# A nanobody against a Clostridioides difficile helix-turn-helix protein

The nanobody covered a mostly helical surface on a helix-turn-helix domain-containing protein from Clostridioides difficile. Its CDR3 lay against a lysine-bearing stretch and its CDR2 against an acidic one, with hydrophobic side chains in between.

Target sequence: MATFGERFKFLRTEMNLTQDELVEKFNKVYLTSFNKSTISQYENNKRKPEINILENWADFFDVSIDYLLGRTLVRNHITTDEISKIIKSYESLPKEAQEHINSYIEFLVDRYKK

Starting nanobody: QVQLQESGGGLVQAGGSLRLSCAASGSPLSRYVNGWYRQAPGKLRELVAAITKRGRTTYADSVKGRFTISRDNAKNTVYLQMNSLKAEDTAVYYCNALNVLIPRDEEYWGQGTQVTVSS

Folding the sequences together gives this model.
């Protein structure tokens, strides 16, 4: 999985923004006064934002916090509640059914990869 | 193009309340960060409150606990509820819609509505 800094830099470069441009747009939206040095520290894994600022960055980039932290390859979950229902249903099944679901998911992922 | 029209300003006594409305046409406000700004005579325009596309709110320290920004997507309208008004809140209030885009941001302003707080 990616580090926070790697994921942060990826999102910025995907938007075709310099560190200065990114921080100016962020500050305008969230009433903050960060600078280019802060962005550089994030991208080099030298600093992590506090939780409320992390939430703002996830909001700004339109991605989940988990994606921004490099915990998943999935940019957005549908909702936490929807994911919880799927997980709960899966966990309630006997092991044999779980293995069947796992095999079918792998089949579908392979069939629809691209 | 987005067109923004503020309403609800007026004269009110200190301690009173007003509710400002900003009706939008041309595009859904939910695509924008929406802000309320104010400008008193001889002062720079300052941000008072903002609500992001996902609904997160931010307030200037001078109005925290007294003002509330909200957005009604069905009516395409953003509101500023102003309670416990003070003389220092006297200003022209402007509605703003911002969408951060490449290469240039998309930003629209209303014409403003006067709020006057008498002591």
């Amino acid at each position: 999985m990616a580090t926070f800094g790697e994921r942060f830099k990826f999102l910025r470069t995907e938007m075709n923004l310099t560190q200065d441009e990114l921080v100016e747009k962020f500050n305008k939206v969230y009433l903050t006064s960060f600078n280019k040095s802060t962005i550089s520290q994030y991208e080099n894994n030298k600093r992590k934002p506090e939780i409320n600022i992390l939430e703002n960055w996830a909001d700004f980039f339109d991605v989940s916090i988990d994606y921004l932290l490099g915990r998943t390859l999935v940019r957005n979950h549908i909702t936490t509640d929807e994911i919880s229902k799927i997980i709960k249903s899966y966990e309630s099944l006997p092991k044999e059914a779980q293995e069947h679901i796992n095999s079918y998911i792998e089949f579908l992922v392979d069939r629809y990869k691209k | 193009q987005v067109q923004l029209q503020e309403s609800g300003g007026g004269l009110v006594q200190a301690g009173g309340s007003l509710r400002l409305s900003c009706a939008a046409s041309g595009s859904p406000l939910s695509r924008y960060v929406n802000g309320w700004y104010r400008q008193a005579p001889g002062k720079l325009r300052e941000l008072v409150a903002a609500i992001t596309k996902r609904g997160r709110t931010t307030y200037a320290d001078s109005v925290k606990g007294r003002f509330t920004i909200s957005r009604d997507n069905a009516k395409n309208t953003v509101y500023l509820q102003m309670n416990s008004l003070k003389a220092e809140d006297t200003a022209v209030y402007y509605c703003n819609a911002l969408n951060v885009l490449i290469p240039r941001d998309e930003e629209y302003w209303g014409q403003g509505t006067q709020v006057t707080v008498s002591s």

All structures and binding outcomes here came from computational prediction, not experiment. Numbering runs sequentially along each chain rather than following an antibody scheme. Every mutation was made in the nanobody, on the running best at the time.

## The charged patches

Round 1 combined R54P, L98I, D105S and E107D. In CDR2, R54 had packed on target D59 and D62, with a salt bridge to D62 and a hydrogen bond to N76. In CDR3, L98 had packed on target K28, while D105 and E107 formed salt bridges with target K25 and K28, respectively. Predicted binding was reduced, and no reliable pose emerged. Lost charge pairing may have contributed, but no single mutation could be blamed.

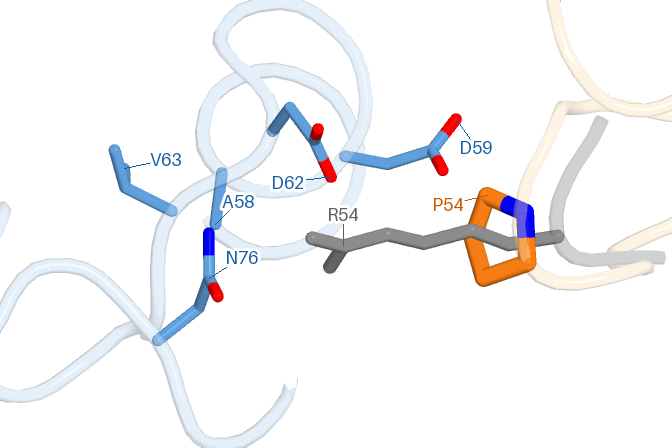
R54P with target A58, D59, D62, V63 and N76, showing the old side chain in gray, the new one in orange and target residues in blue. Here and below, any dashes link polar atoms that lie close in one sampled model; the text counts only contacts that most of the models share.

Round 2 tried L98V alone, shortening the side chain that rested on target K28. Predicted binding was unchanged, so the starting design stayed. V98 had no steady contact, and binder V100 and I102 lost their packing on target K25 and L17. Binder K53 gained a salt bridge to target D62, and binder L101 packed on target F61, perhaps offsetting those losses.

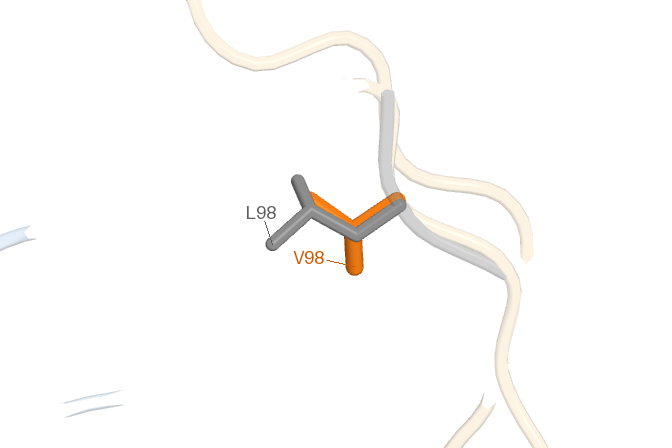
L98V, with the old binder laid onto the new pose and no target residue close enough to draw.

In round 3, R54I replaced the arginine that reached target D59, D62 and N76. The variant underperformed in silico and could not be placed with confidence. A branched hydrocarbon was probably a poor neighbor for the aspartates.

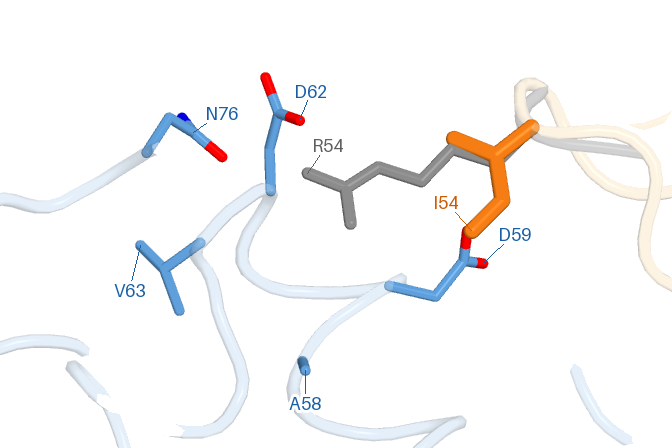
R54I laid onto the earlier design's pose, with target A58, D59, D62, V63 and N76.

Round 4 swapped the same arginine, with its salt bridge to target D62, for lysine in R54K. This made no real difference to predicted binding, and R54 was kept. K54 retained only the packing on target D59. Together with the isoleucine result, this suggested that a long, positive side chain mattered more than the particular salt bridge.

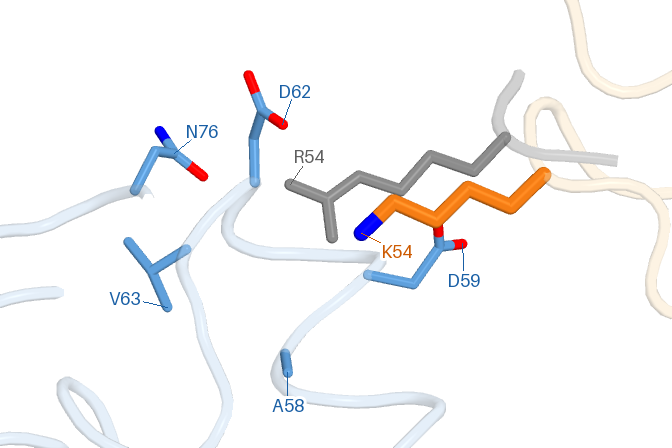
R54K with target A58, D59, D62, V63 and N76.

## CDR2 beside target Y30

Round 5 introduced T52K, where the threonine had packed on target Y30 and D59 and hydrogen-bonded to D59. Predicted binding fell, and the complex had no dependable pose. Although lysine complements aspartate in charge, it may have been too long for a spot occupied by a small hydroxyl-bearing residue.

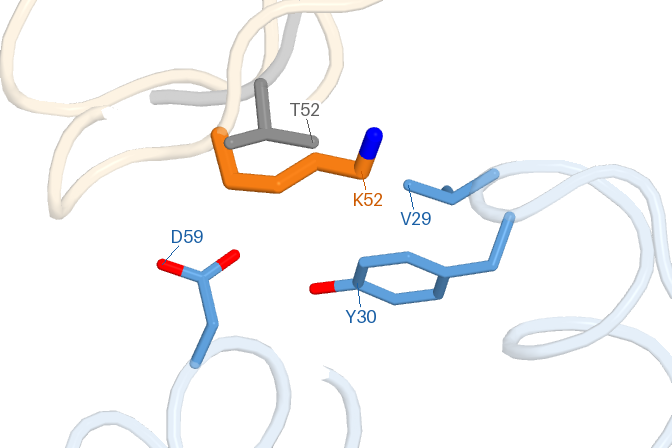
T52K with target V29, Y30 and D59.

Round 6 paired T52M with T58V, changing both the hydrogen-bond partner of target D59 and a threonine that packed on target L31. The pair underperformed in silico, again without a convincing pose. Crowding at binder position 52 would fit both this and the lysine result, though T58V was never tested separately.

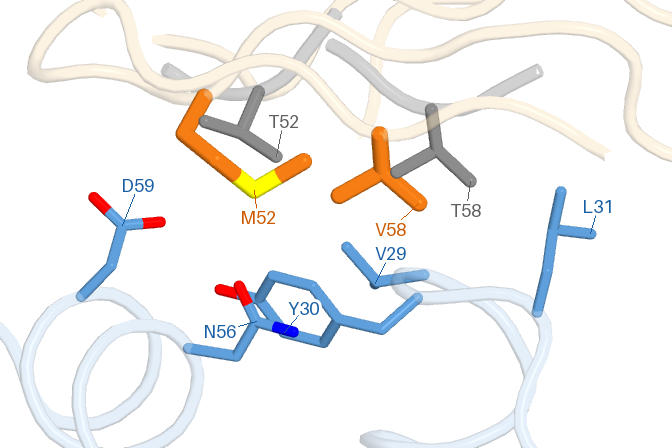
T52M and T58V with target V29, Y30, L31, N56 and D59.

## CDR3 along target K25, K28 and V29

In round 7, V100T put a hydroxyl in place of one methyl on a valine that packed against target K25. Predicted binding improved, making this the running best. T100 kept that packing and gained a backbone hydrogen bond to K25, while binder I102 came off target L17. Since the new bond used the backbone, threonine may have helped by adjusting how the loop sat.

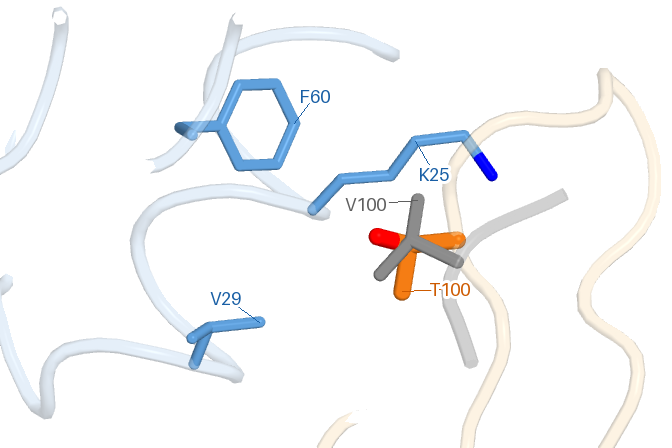
V100T with target K25, V29 and F60.

Round 8 tested I102G at a residue whose backbone by then hydrogen-bonded to target K25. The result was reduced predicted binding. G102 made no steady contact. Glycine can form the same backbone bond, so its extra flexibility may have let this version of the loop drift.

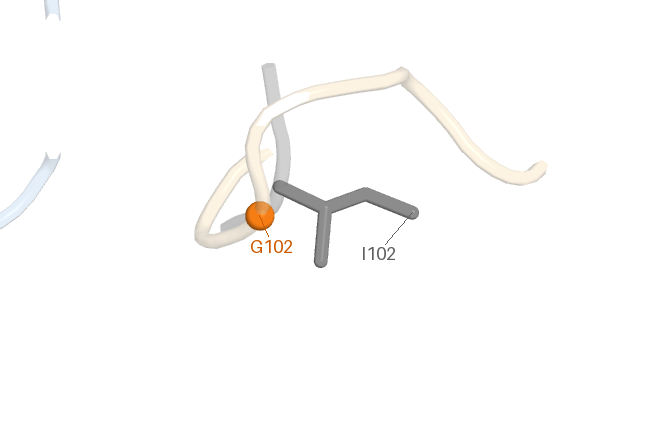
I102G, with no target residue close enough to draw.

Round 9 enlarged the leucine lying on target K28 with L98Y. This outperformed the running best in silico and was carried forward. Y98 packed on both target K28 and V29 and hydrogen-bonded to K25. Its ring probably covered hydrophobic surface that leucine and valine could not reach, including the carbon chain of the lysine.

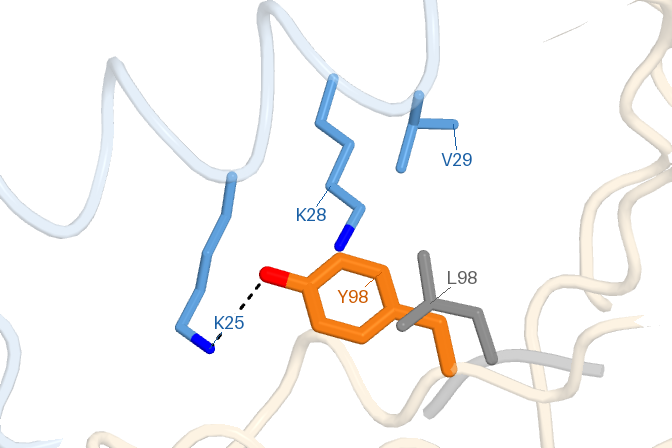
L98Y with target K25, K28 and V29.

Round 10 combined A50V and Y98H. Binder A50, in CDR2, had only grazed target V29, whereas Y98 contacted target K25, K28 and V29. Predicted binding dropped sharply, with no trustworthy pose. Valine could have crowded the interface, or histidine could have covered it less well than tyrosine, and the pairing left this unresolved.

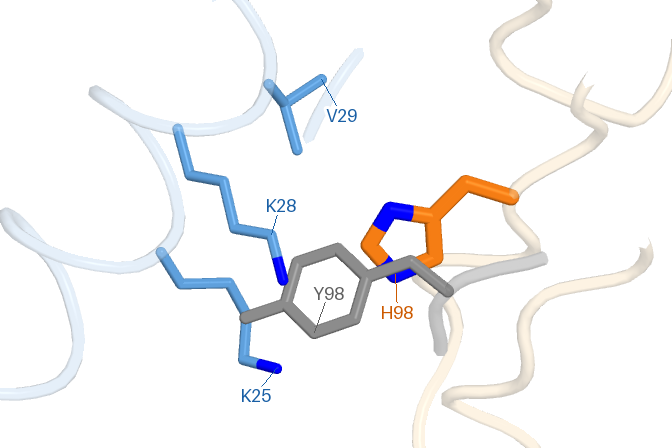
Y98H with target K25, K28 and V29.

## CDR2 between target L31 and N56

Round 11 brought R56K and T58I together. R56 had a salt bridge to target E55, a hydrogen bond to N56 and packing on D59. T58 packed on target Y30 and L31 and hydrogen-bonded to the backbone of V29. Predicted binding was improved, and both mutations were kept. K56 held on to target N56 and D59 without the salt bridge, while I58 kept the packing without the hydrogen bond. A better hydrophobic fit at position 58 was plausible, but neither mutation was isolated.

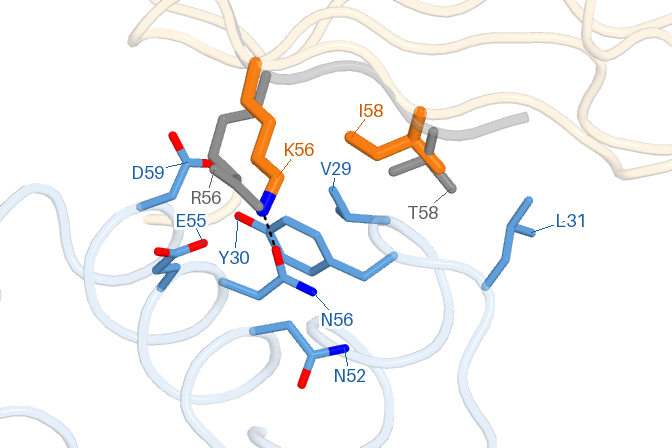
R56K and T58I with target V29, Y30, L31, N52, E55, N56 and D59.

Round 12 tried V33I and K56I. V33, in CDR1, had packed on target V29, and K56 had contacted target N56 and D59. In silico, the variant underperformed by a wide margin. The isoleucines still packed on V29 and D59, but the hydrogen bond to N56 disappeared. Binder Y98, I102 and P103 also lost contacts with target K28, K25 and N16, respectively. Either added bulk at 33 or lost polarity at 56 might have shifted the whole binder.

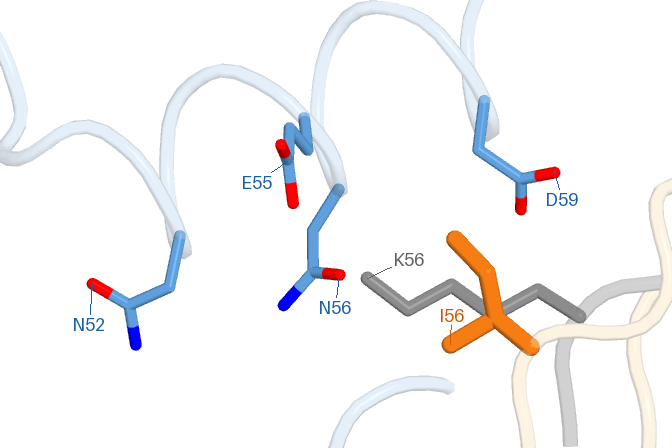
K56I with target N52, E55, N56 and D59.

In round 13, I58R changed the residue resting on target Y30 and L31. Predicted binding was greatly reduced, and no clear pose was found. This hydrophobic patch had accepted threonine and isoleucine, so the length and charge of arginine were the likely problems.

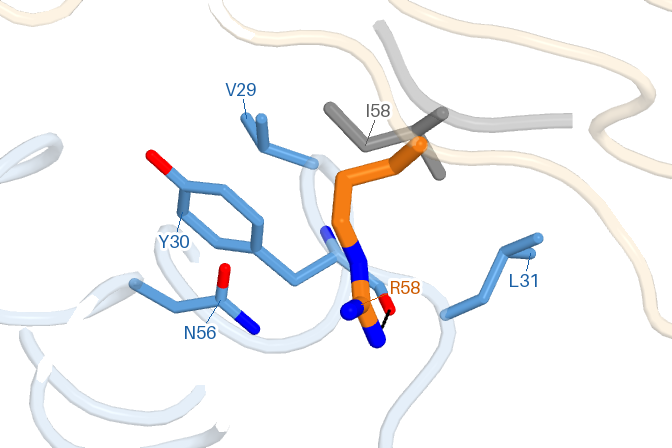
I58R with target V29, Y30, L31 and N56.

## CDR3 from target M15 to K28

Round 14 combined L101I and D105S. L101 had brushed target M15 and F60, and D105 had a salt bridge to target K25. Predicted binding held level, so neither was adopted. I101 packed on M15, S105 had no steady contact, and binder Y98 lost its bond to K25. Binder R54 gained a hydrogen bond to the backbone of target A58, and binder P103 packed on target L17. The gains and losses may have canceled.

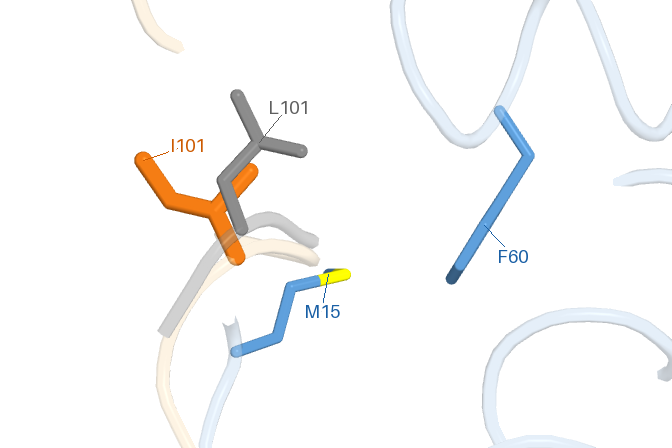
L101I with target M15 and F60.

Round 15 made I102T and P103N, where I102 had a backbone hydrogen bond to target K25 and P103 packed on target N16. The variant performed about as well as the running best in silico and was not retained. T102 only skimmed K25, while N103 still packed on N16, suggesting that this contact did not require proline.

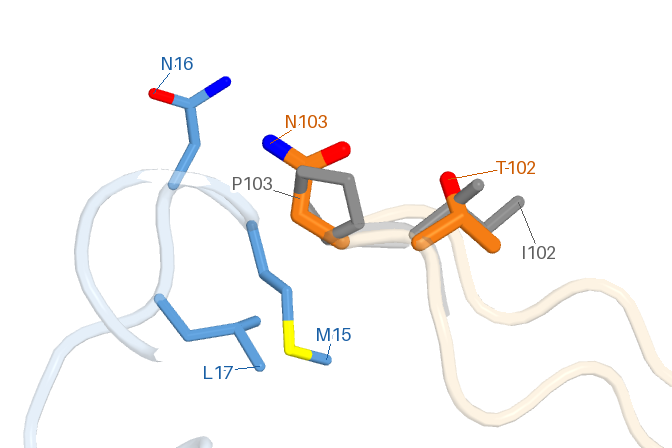
P103N and I102T with target M15, L17 and the intervening N16.

In round 16, E107Q neutralized the glutamate paired with target K28. Predicted binding was essentially unchanged, and the running best stood. Q107 made only marginal contact with K28, and binder Y98 and D105 lost their bonds to target K25. These polar links apparently added little net benefit, perhaps because water competed for them.

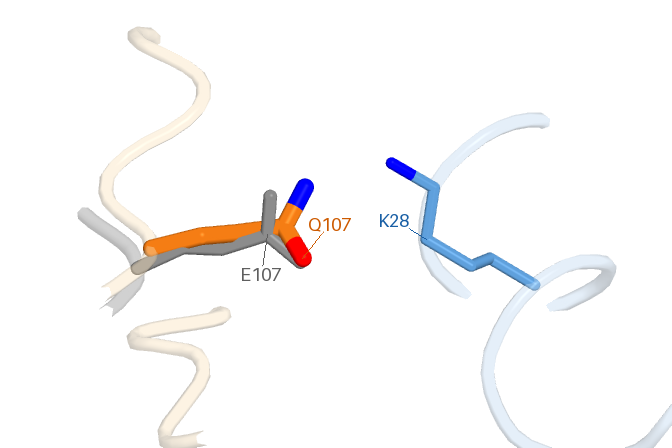
E107Q with target K28.

Round 17 combined L101R, I102G, R104G and E107Q. L101 had lightly touched target M15 and F60, I102 had its backbone bond to target K25, R104 grazed K25, and E107 paired with target K28. The combination outperformed the running best in silico and replaced it.

R101 packed on target M15, and the backbones of G102 and G104 both hydrogen-bonded to K25. Q107 hydrogen-bonded to K28, binder D105 switched its salt bridge from K25 to K28, and binder Y98 lost its bond to K25. The glycines may have let the loop wrap around K25, with less repulsion once R104 was gone. Alone, I102G had reduced predicted binding and E107Q had been neutral, so the gain could only be credited to the set.

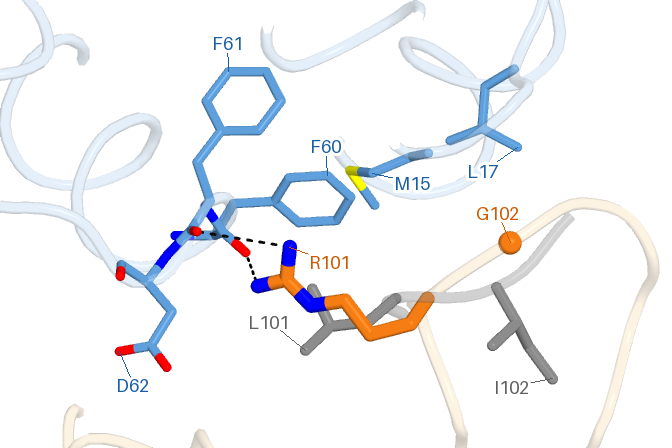
L101R and I102G with target M15, L17, F60, F61 and D62.

Round 18 introduced Y98D, N99G, R101A and D105Y. Y98 had packed on target K28 and V29, N99 lay just within reach of target K25, R101 packed on target M15, and D105 paired with K28. A large reduction in predicted binding followed. D98 formed a salt bridge to K25, Y105 packed on it and G99 hardly touched it, while A101 had no steady contact. Binder R54, G102 and P103 lost contacts with target D59, K25 and N16, respectively. The new charge pair seemingly could not make up for so much lost packing, though no one mutation was shown to be responsible.

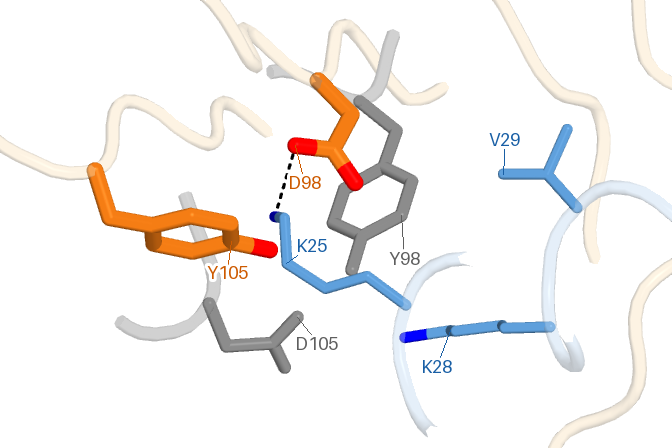
Y98D and D105Y with target K25, K28 and V29.

Round 19 removed a methyl group with T100S, from a threonine that now packed on target F60. The serine variant underperformed in silico. S100 made only glancing contacts with target M15, K25, V29 and F60, and binder P103 came off target N16. Since threonine had also beaten valine, this position probably benefited from both a branched shape and a hydroxyl.

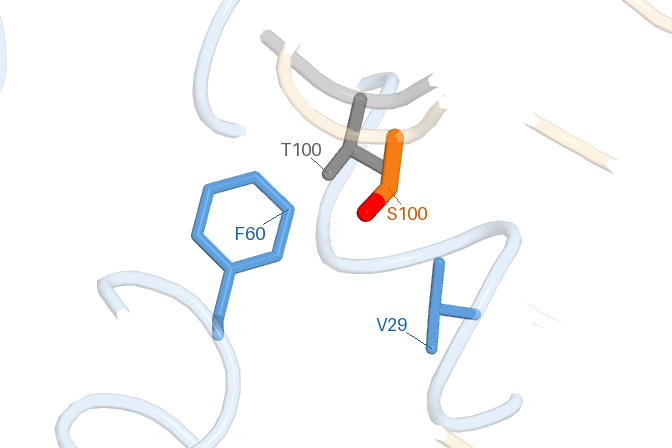
T100S with target V29 and F60.

## The interface as a whole

The best design overall came from round 17 and carried R56K, T58I, L98Y, V100T, L101R, I102G, R104G and E107Q. It far outperformed the starting nanobody in silico, although its predicted interface was only moderately confident.

Final nanobody: QVQLQESGGGLVQAGGSLRLSCAASGSPLSRYVNGWYRQAPGKLRELVAAITKRGKTIYADSVKGRFTISRDNAKNTVYLQMNSLKAEDTAVYYCNAYNTRGPGDEQYWGQGTQVTVSS

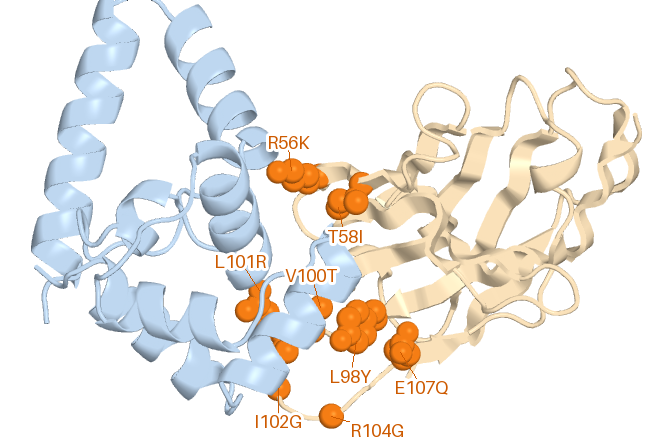
The whole final complex, with the target in pale blue, the binder in pale orange and side chains that differ from the start as orange spheres.

On the acidic side, the predictions favored a small, hydrogen-bonding threonine at binder position 52 beside target D59, a long positive side chain at 54 near target D62, and lysine at 56 reaching target N56. Across the hydrophobic middle, the favored design placed binder V33 on target V29, framework L47 on target L31, and I58 on target Y30 and L31.

In CDR3, the predictions favored tyrosine at 98 over target K28 and V29, and threonine at 100 against target F60. As a set, they also favored binder R101 on target M15, glycines at 102 and 104 offering backbone to target K25, and binder D105 and Q107 meeting target K28.

They argued against long side chains at binder position 52, isoleucine at 54, arginine at 58, serine at 100, and glycine at 102 without the accompanying loop changes. Individual salt bridges were often dispensable, so the predictions gave little reason to sacrifice close packing to gain one.